Substitutions in a minibinder against arsenate reductase

The starting design, a 94-residue minibinder, had no reliably predicted position on its target, an arsenate reductase from Actinomycetota. All structures and binding outcomes here came from computation, not experiment.

Target sequence: MRHVLFVCNHNAGRSQMAQAFFEKHAPSDIRAESAGTQPAKRIWPTVVEAMAEVGIDVAGRKPRKLTVEMQLHADWALTMGCGDACPYVPTTVQAWDLPDPADQPLERVREIRDEIERHVLTLIDEHLVDIYTDRTAHQLRLQRLLPDLQHEFGASHDAALIRSCADRILGDYDEAAVRGHVLTLVHRRTRECLIAGECDAPALPSSLTTA

Starting design: MSREELIKKLFDEYELPYRELNEGTYFVFKRGNNVIKVQLPKEEGEPEPRVWLALLEERREGNVLTSTVIEKYINISDEELKERFKKAVKEIRS

A model of the two together, with the target as the first chain:
């Protein structure tokens, strides 16, 4: 089981929001945890409110002290606003230079929330996809492709056909060396295939998948 | 001599200015992209403090700082800490 650990000072704002966004966007076979170096007694009320506005309920979560066990089990650690004060962890550590939502008005907490979500999405897309199994990475990318395709074509094509077309075309890129553009290329090709009624089209040559 | 005192003596011996952080649970030295961290966990319920020594390389991309572990040592003795600390200092200076 892969583990991601989000750390801030209080585990009442930034790391709680990061954990919740990670759980929303990442495959369920990657465990996310969060902790604070000096945990607060409760999650900040403005953070609970800001997260509720985007459909995420964190009200029942409890701040936790960062432990040795958490550090030993983490494959990746993400720290927020504690810089050198955060303990190191045994693998790769990223520090996100993000403002502290403590004692901030709701409008400011919303900005911090949105910035954290962007960092979480970048982490998933650009760094953690490489640590997934090939099957898990493929499934994650497929799940990210499907909402727009099914919105555009769902009235004219069966959902299973849309999925199978996207799945097959995505398979052409499973061994691609550069993954930053894969979703854009697969989306475009799948749209073209569905429009033309050619969802069994041949795979792209390998030289095109390495761009 | 306590392990905390040993750690401070090692940083002083090699003339590495350090920051003592998180209520004395770890010590950090940085020079350029190189980082030496020594952590002495003081968690409740631990039978003995653990000593972690790591040599890391840092890279900044915008507001993201990535620290990559080059070498790490967990649950090491005082003698091994001295040996590995000396090795880490040599690698920073090379």
């Amino acid at each position: 089981m892969r583990h991601v650990l989000f750390v801030c000072n209080h585990n009442a704002g930034r790391s709680q929001m990061a954990q919740a966004f990670f759980e929303k966007h990442a495959p369920s076979d990657i465990r996310a945890e969060s902790a604070g170096t000096q945990p607060a007694k409760r999650i900040w009320p403005t953070v609970v409110e800001a997260m509720a506005e985007v459909g995420i309920d964190v009200a029942g979560r409890k701040p936790r002290k960062l432990t040795v066990e958490m550090q030993l089990h983490a494959d990746w650690a993400l720290t927020m606003g504690c810089g050198d004060a955060c303990p190191y962890v045994p693998t790769t550590v990223q520090a996100w230079d993000l403002p502290d939502p403590a004692d901030q008005p709701l409008e400011r907490v919303r900005e911090i929330r949105d910035e954290i979500e962007r960092h979480v999405l970048t982490l998933i897309d650009e760094h953690l996809v490489d640590i997934y199994t090939d099957r898990t990475a493929h499934q994650l990318r497929l799940q990210r492709l499907l909402p727009d395709l099914q919105h555009e074509f769902g009235a004219s094509h069966d959902a299973a056909l849309i999925r199978s077309c996207a799945d097959r075309i995505l398979g052409d890129y499973d061994e691609a060396a550069v993954r930053g553009h894969v979703l854009t290329l697969v989306h475009r090709r799948t749209r073209e295939c569905l429009i033309a009624g050619e969802c069994d089209a041949p795979a792209l040559p390998s030289s095109l998948t390495t761009a | 001599m306590s392990r905390e005192e040993l750690i401070k003596k090692l940083f002083d011996e090699y003339e590495l200015p350090y920051r003592e952080l998180n209520e004395g649970t770890y010590f950090v030295f940085k020079r350029g992209n190189n980082v030496i961290k020594v952590q002495l966990p003081k968690e409740e319920g631990e039978p003995e403090p653990r000593v972690w020594l790591a040599l890391l390389e840092e890279r900044r991309e915008g507001n993201v700082l990535t620290s990559t572990v080059i070498e790490k040592y967990i649950n090491i003795s005082d003698e091994e800490l001295k040996e590995r600390f000396k090795k880490a200092v040599k690698e920073i200076r090379s």

Each mutant was compared with the template, the best design up to that point. Residues belong to the binder unless identified as the target's.

(1) N63->D left predicted binding about the same. This loop substitution exchanged an amide for a carboxylate of similar size, and the binder still found no definite position. The starting design remained the template.

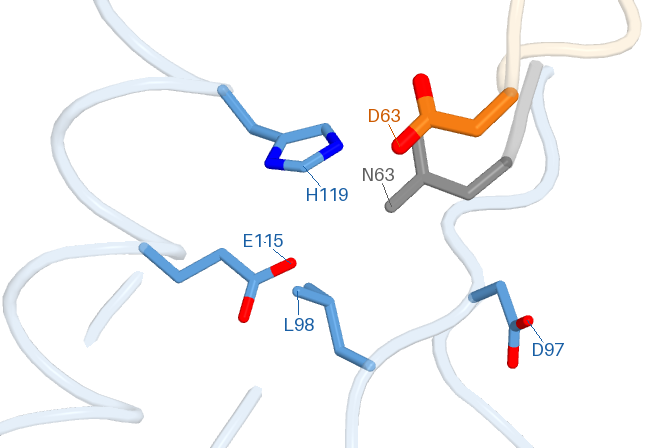
N63->D, with the old side chain in gray, the new one in orange and target D97, L98, E115 and H119 in blue. The close-ups each come from a single predicted structure, whose polar contacts are dashed; the text goes by what most predictions agree on, which may be fewer bonds.

(2) N63->K was expected to be a weaker binder. A long, positive side chain may suit this loop less than a short neutral or acidic one, but neither design docked reliably enough for contacts to explain the result.

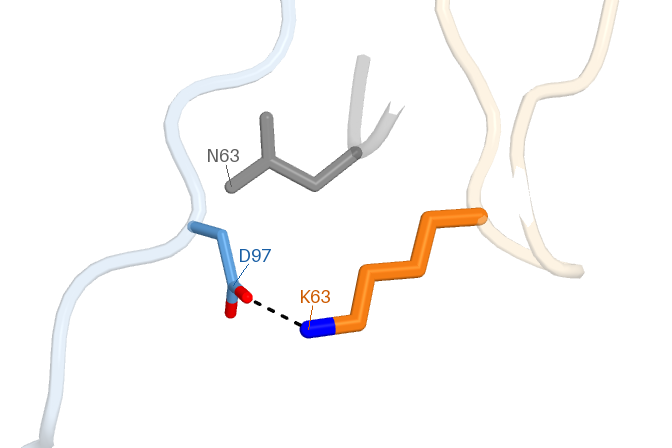
N63->K beside target D97, with the old binder overlaid on the new pose.

(3) Q39->E gave stronger predicted binding. The binder now took a defined pose, in which E39, on strand 3, lay against target P87 and hydrogen-bonded to the backbone of target Y88. A carboxylate is a good acceptor for a backbone NH and may have helped anchor this target loop. The mutant became the template.

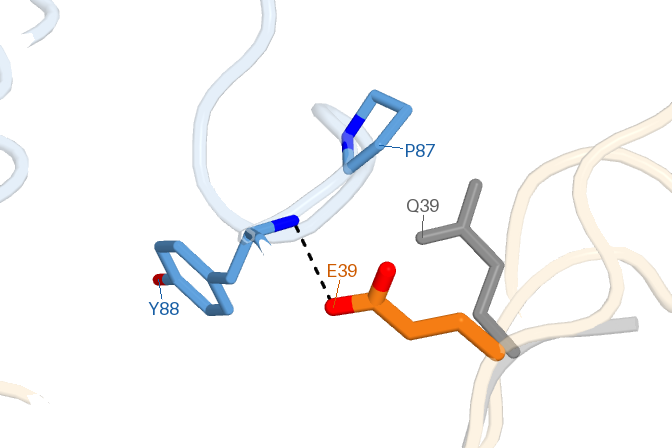
Q39->E beside target P87 and Y88, with the old binder overlaid on the new pose.

(4) N63->Y weakened predicted binding. In the template, N63 shared a main-chain hydrogen bond with target D97, whereas with tyrosine the pose became uncertain. Taken with the aspartate and lysine mutants, this suggested that the loop accommodates short side chains better than large ones.

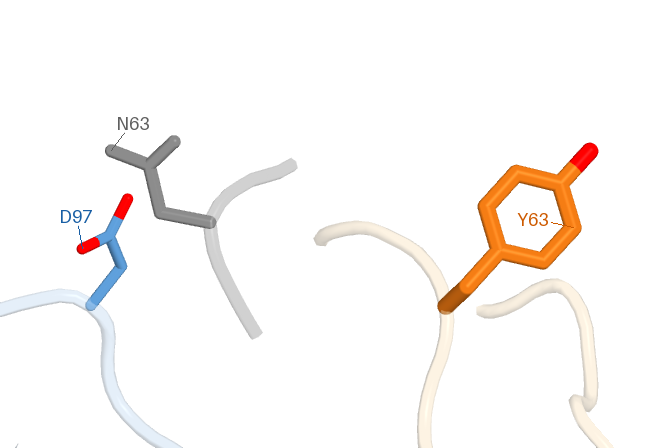
N63->Y beside target D97, with the mutant overlaid on the earlier pose.

(5) V69->I was expected to be a much weaker binder. V69, on strand 5, had rested against target T91 and used its backbone to hydrogen-bond with target T91 and R141. One extra methylene left no dependable pose, possibly because space there was limited.

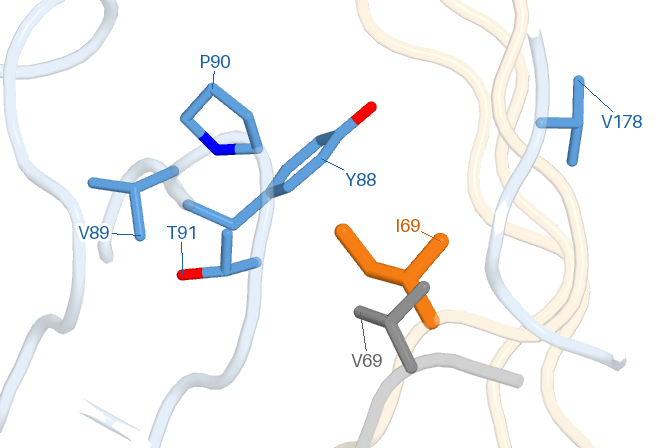
V69->I near target Y88, V89, P90, T91 and V178.

(6) With Y73->S, predicted binding was far weaker. The strand 5 tyrosine had lain against target loop residues G180 and H181, and the mutant could not be placed reliably. Serine was probably too small to cover that surface.

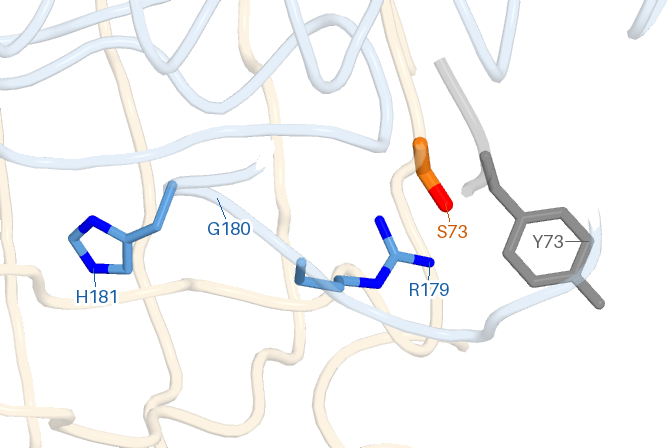
Y73->S near target R179, G180 and H181.

(7) L21->N + E39->F + T66->R weakened predicted binding and changed the pose. On strand 1, N21 lost the contact that leucine had made with target D84. F39 touched target L72, Y88 and P90 but could not make glutamate's hydrogen bond. On strand 5, T66 had bonded to target Q94, whereas R66 formed a salt bridge and a hydrogen bond with target E126. The loss could not be assigned to one substitution.

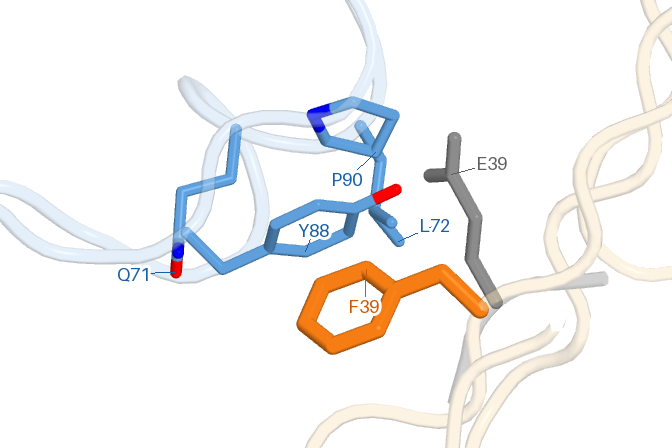
E39->F near target Q71, L72, Y88 and P90, with the old binder overlaid on the new pose.

(8) V69->N made predicted binding much weaker. No stable placement remained once the valine against target T91 was replaced. Asparagine is near valine in size but polar, which suggested that the site also favors a nonpolar side chain.

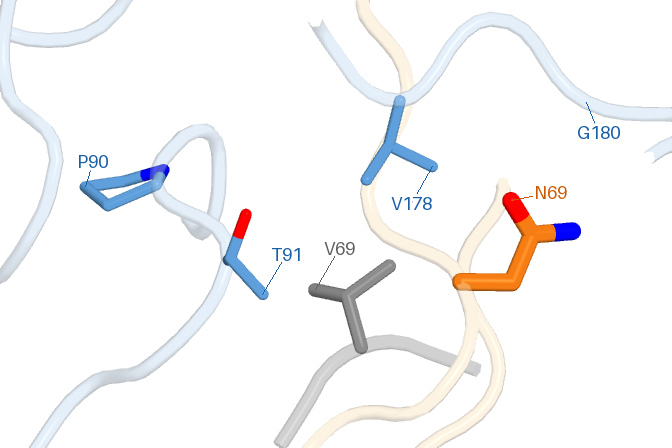
V69->N near target P90, T91, V178 and G180, with the mutant overlaid on the earlier pose.

(9) S67->W was expected to be a far weaker binder. S67, on strand 5, had paired its backbone with that of target V93 while sitting against target Y88. The mutant had no clear pose, plausibly because an indole ring could not fit where the two strands met.

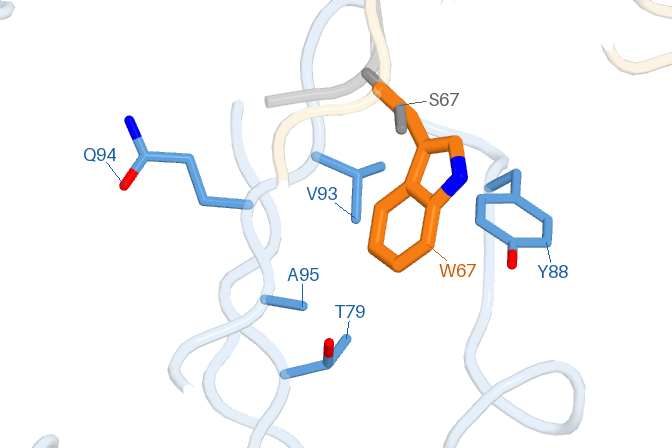
S67->W near target T79, Y88, V93, Q94 and A95.

(10) E71->L greatly weakened predicted binding. From strand 5, E71 had hydrogen-bonded to the backbone of target H181, V182 and L183, where a loop runs into a helix. Exposed NH groups at the start of a helix suit a carboxylate. Leucine cannot accept such bonds, which probably explains why the mutant no longer docked reliably.

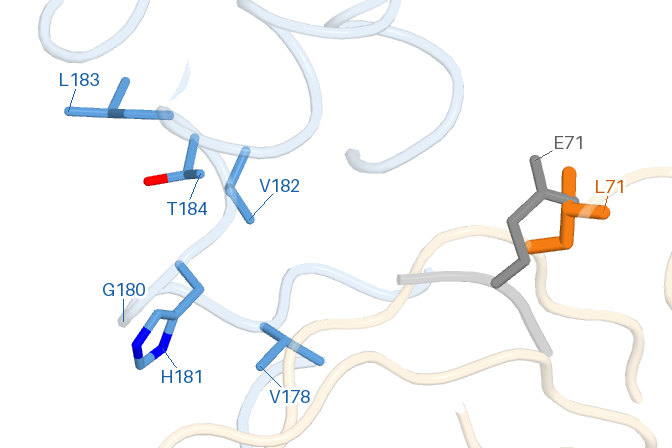
E71->L near target G180, H181, V182, L183 and T184.

(11) K87->E was expected to be a stronger binder. K87, on helix 2, had hydrogen-bonded to target T184, while E87 made no lasting contact. Elsewhere, E71 gained packing against target V182, and E91 formed a salt bridge with target R144, so the benefit may have been indirect. The substitution joined Q39->E in the template.

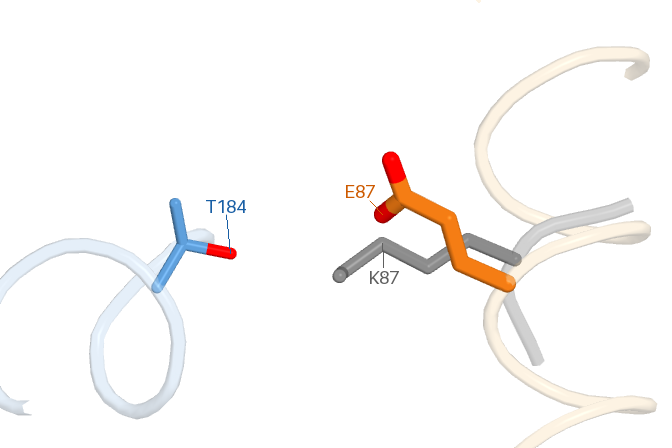
K87->E beside target T184.

(12) With E57->D, predicted binding was essentially unchanged. The shorter acid on strand 4 kept both the contact with target L140 and the salt bridge to target R144. I70 gained contact with target R141, while E39 lost its hydrogen bond to target Y88. The template retained E57.

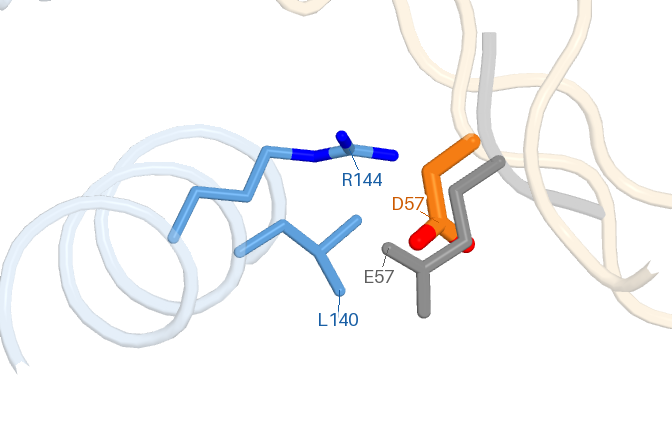
E57->D beside target L140 and R144.

(13) Y26->L + E43->K + E80->T gave weaker predicted binding. Y26, on strand 2, had covered target A85, C86 and P87 and bonded to the target C86 backbone, whereas leucine only grazed target D84 and Y88. Loop residue E43 had touched target V68 and bonded to its backbone, and lysine did neither. On helix 2, T80 lost a marginal contact with target H181. The E39 bond to target Y88 and the W52 contact with target V68 also disappeared. Any of the three substitutions could have contributed.

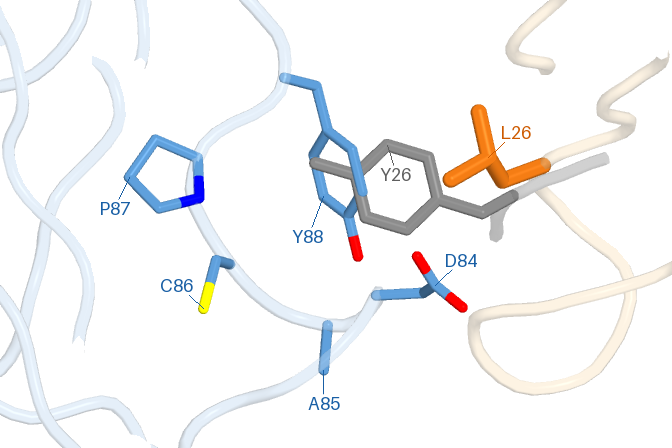
Y26->L near target residues D84 to Y88.

(14) N34->L + L65->R + V69->P strengthened predicted binding. On strand 3, L34 lay against target R144, to which asparagine had hydrogen-bonded. R65 kept the strand 5 backbone pairing with target A95. P69 stayed against target T91 but lacked valine's backbone bonds to target T91 and R141. Proline has no NH to donate, yet it is compact and nonpolar, which may explain why it was tolerated where isoleucine and asparagine were not. On strand 4, W52 gained contacts with target Y88 and P90, and A54 with target Y88. E57 lost its salt bridge to target R144, and I70 its contact with target L140. All three substitutions entered the template, their separate effects unresolved.

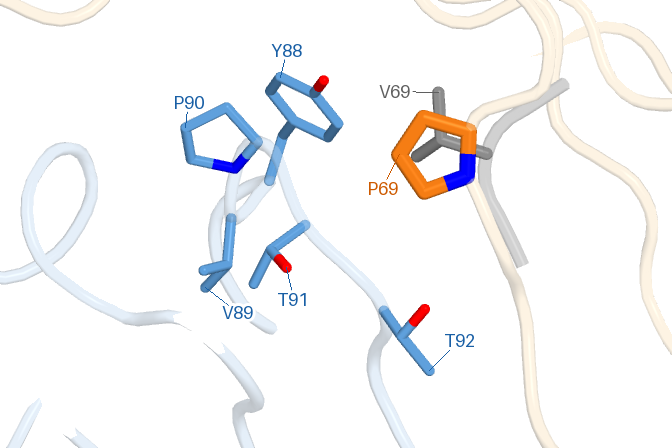
V69->P near target residues Y88 to T92.

(15) K37->T + V64->W + Y73->V was expected to be a much weaker binder. K37, on strand 3, had contacted target Y88, and V64, on strand 5, had contacted target Q94 and W96. Y73 had rested on target G180 and bonded to the target H181 backbone. The mutant had no settled pose. This echoed the earlier removal of Y73, although shortening residue 37 or enlarging residue 64 may also have mattered.

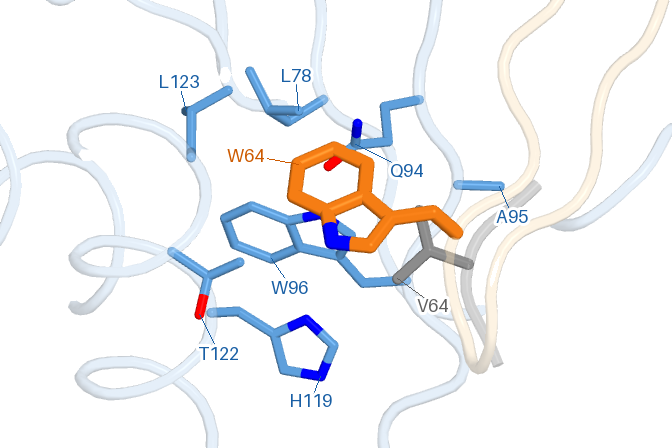
V64->W near target Q94, A95, W96 and H119, with the mutant overlaid on the earlier pose.

(16) After E39->L, predicted binding was far weaker. Leucine touched target P87 and Y88 but could not bond to the loop backbone. W52 also lost contact with target Q71 and P90, and I74 with target P90. Because the E39 bond had vanished in mutant 12 at no evident cost, this wider loss of packing may have been part of the cause.

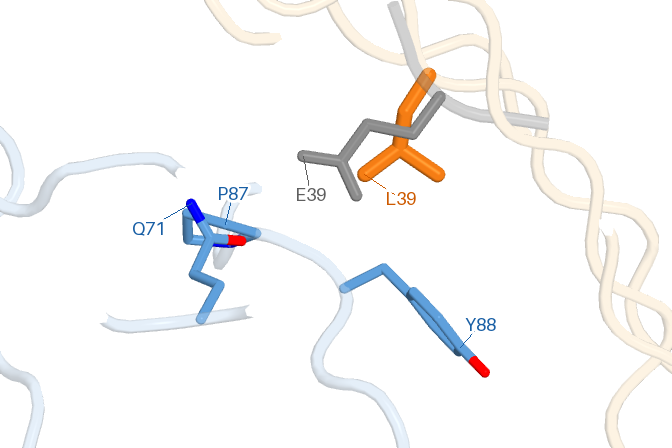
E39->L near target Q71, P87 and Y88.

(17) Y26->I made little difference to predicted binding. Tyrosine's hydrogen bond to the target C86 backbone gave way to packing against target A85, suggesting that the bond was dispensable. The template kept Y26.

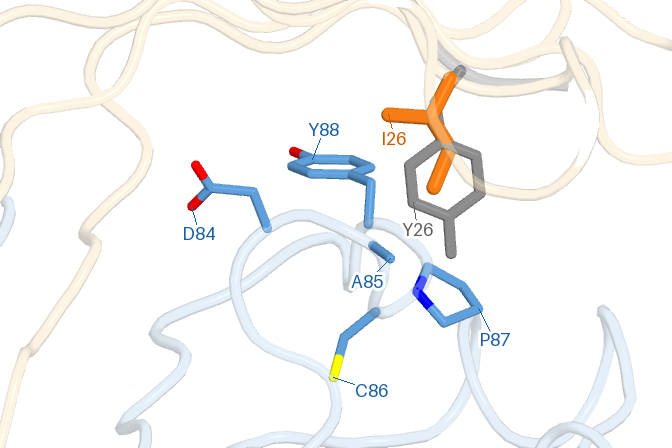
Y26->I near target residues D84 to Y88.

The best design was mutant 14, which carried N34->L + Q39->E + L65->R + V69->P + K87->E. It had a confidently modelled interface and was expected to be a far stronger binder than the starting design.

Final design: MSREELIKKLFDEYELPYRELNEGTYFVFKRGNLVIKVELPKEEGEPEPRVWLALLEERREGNVRTSTPIEKYINISDEELKERFKEAVKEIRS

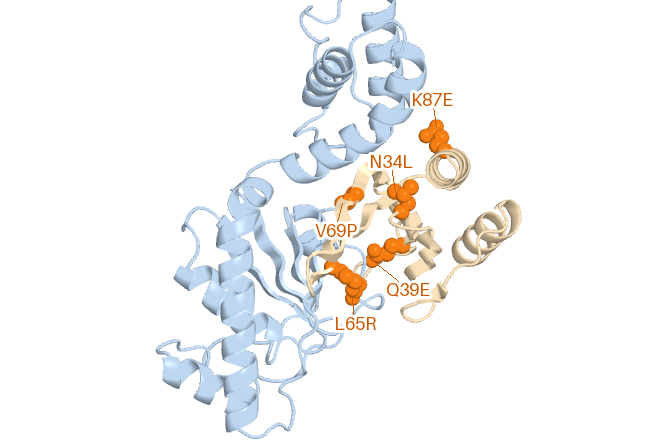
The final complex, with the target in pale blue, the binder in pale orange and side chains that differ from the start as orange spheres.

The predictions favored a binder whose strand 5 paired with the target backbone at V93 and A95 and continued past target G180 to L183. Along this stretch they preferred a short side chain at loop position 63, a small one at 67, a compact nonpolar one at 69, glutamate at 71 to meet the start of the target helix, and tyrosine at 73. A second patch centered on target Y88, with glutamate preferred at 39 and packing supplied by K37, W52 and A54. On helix 2, glutamate was favored over lysine at 87 and in the final model bonded to target H181, while E91 paired with target R144. Isoleucine at 26 and aspartate at 57 were tolerated. The predictions argued against added bulk at 63, 67 or 69, a polar side chain at 69, removal of the ring at 73, and hydrophobic replacements for E39 or E71.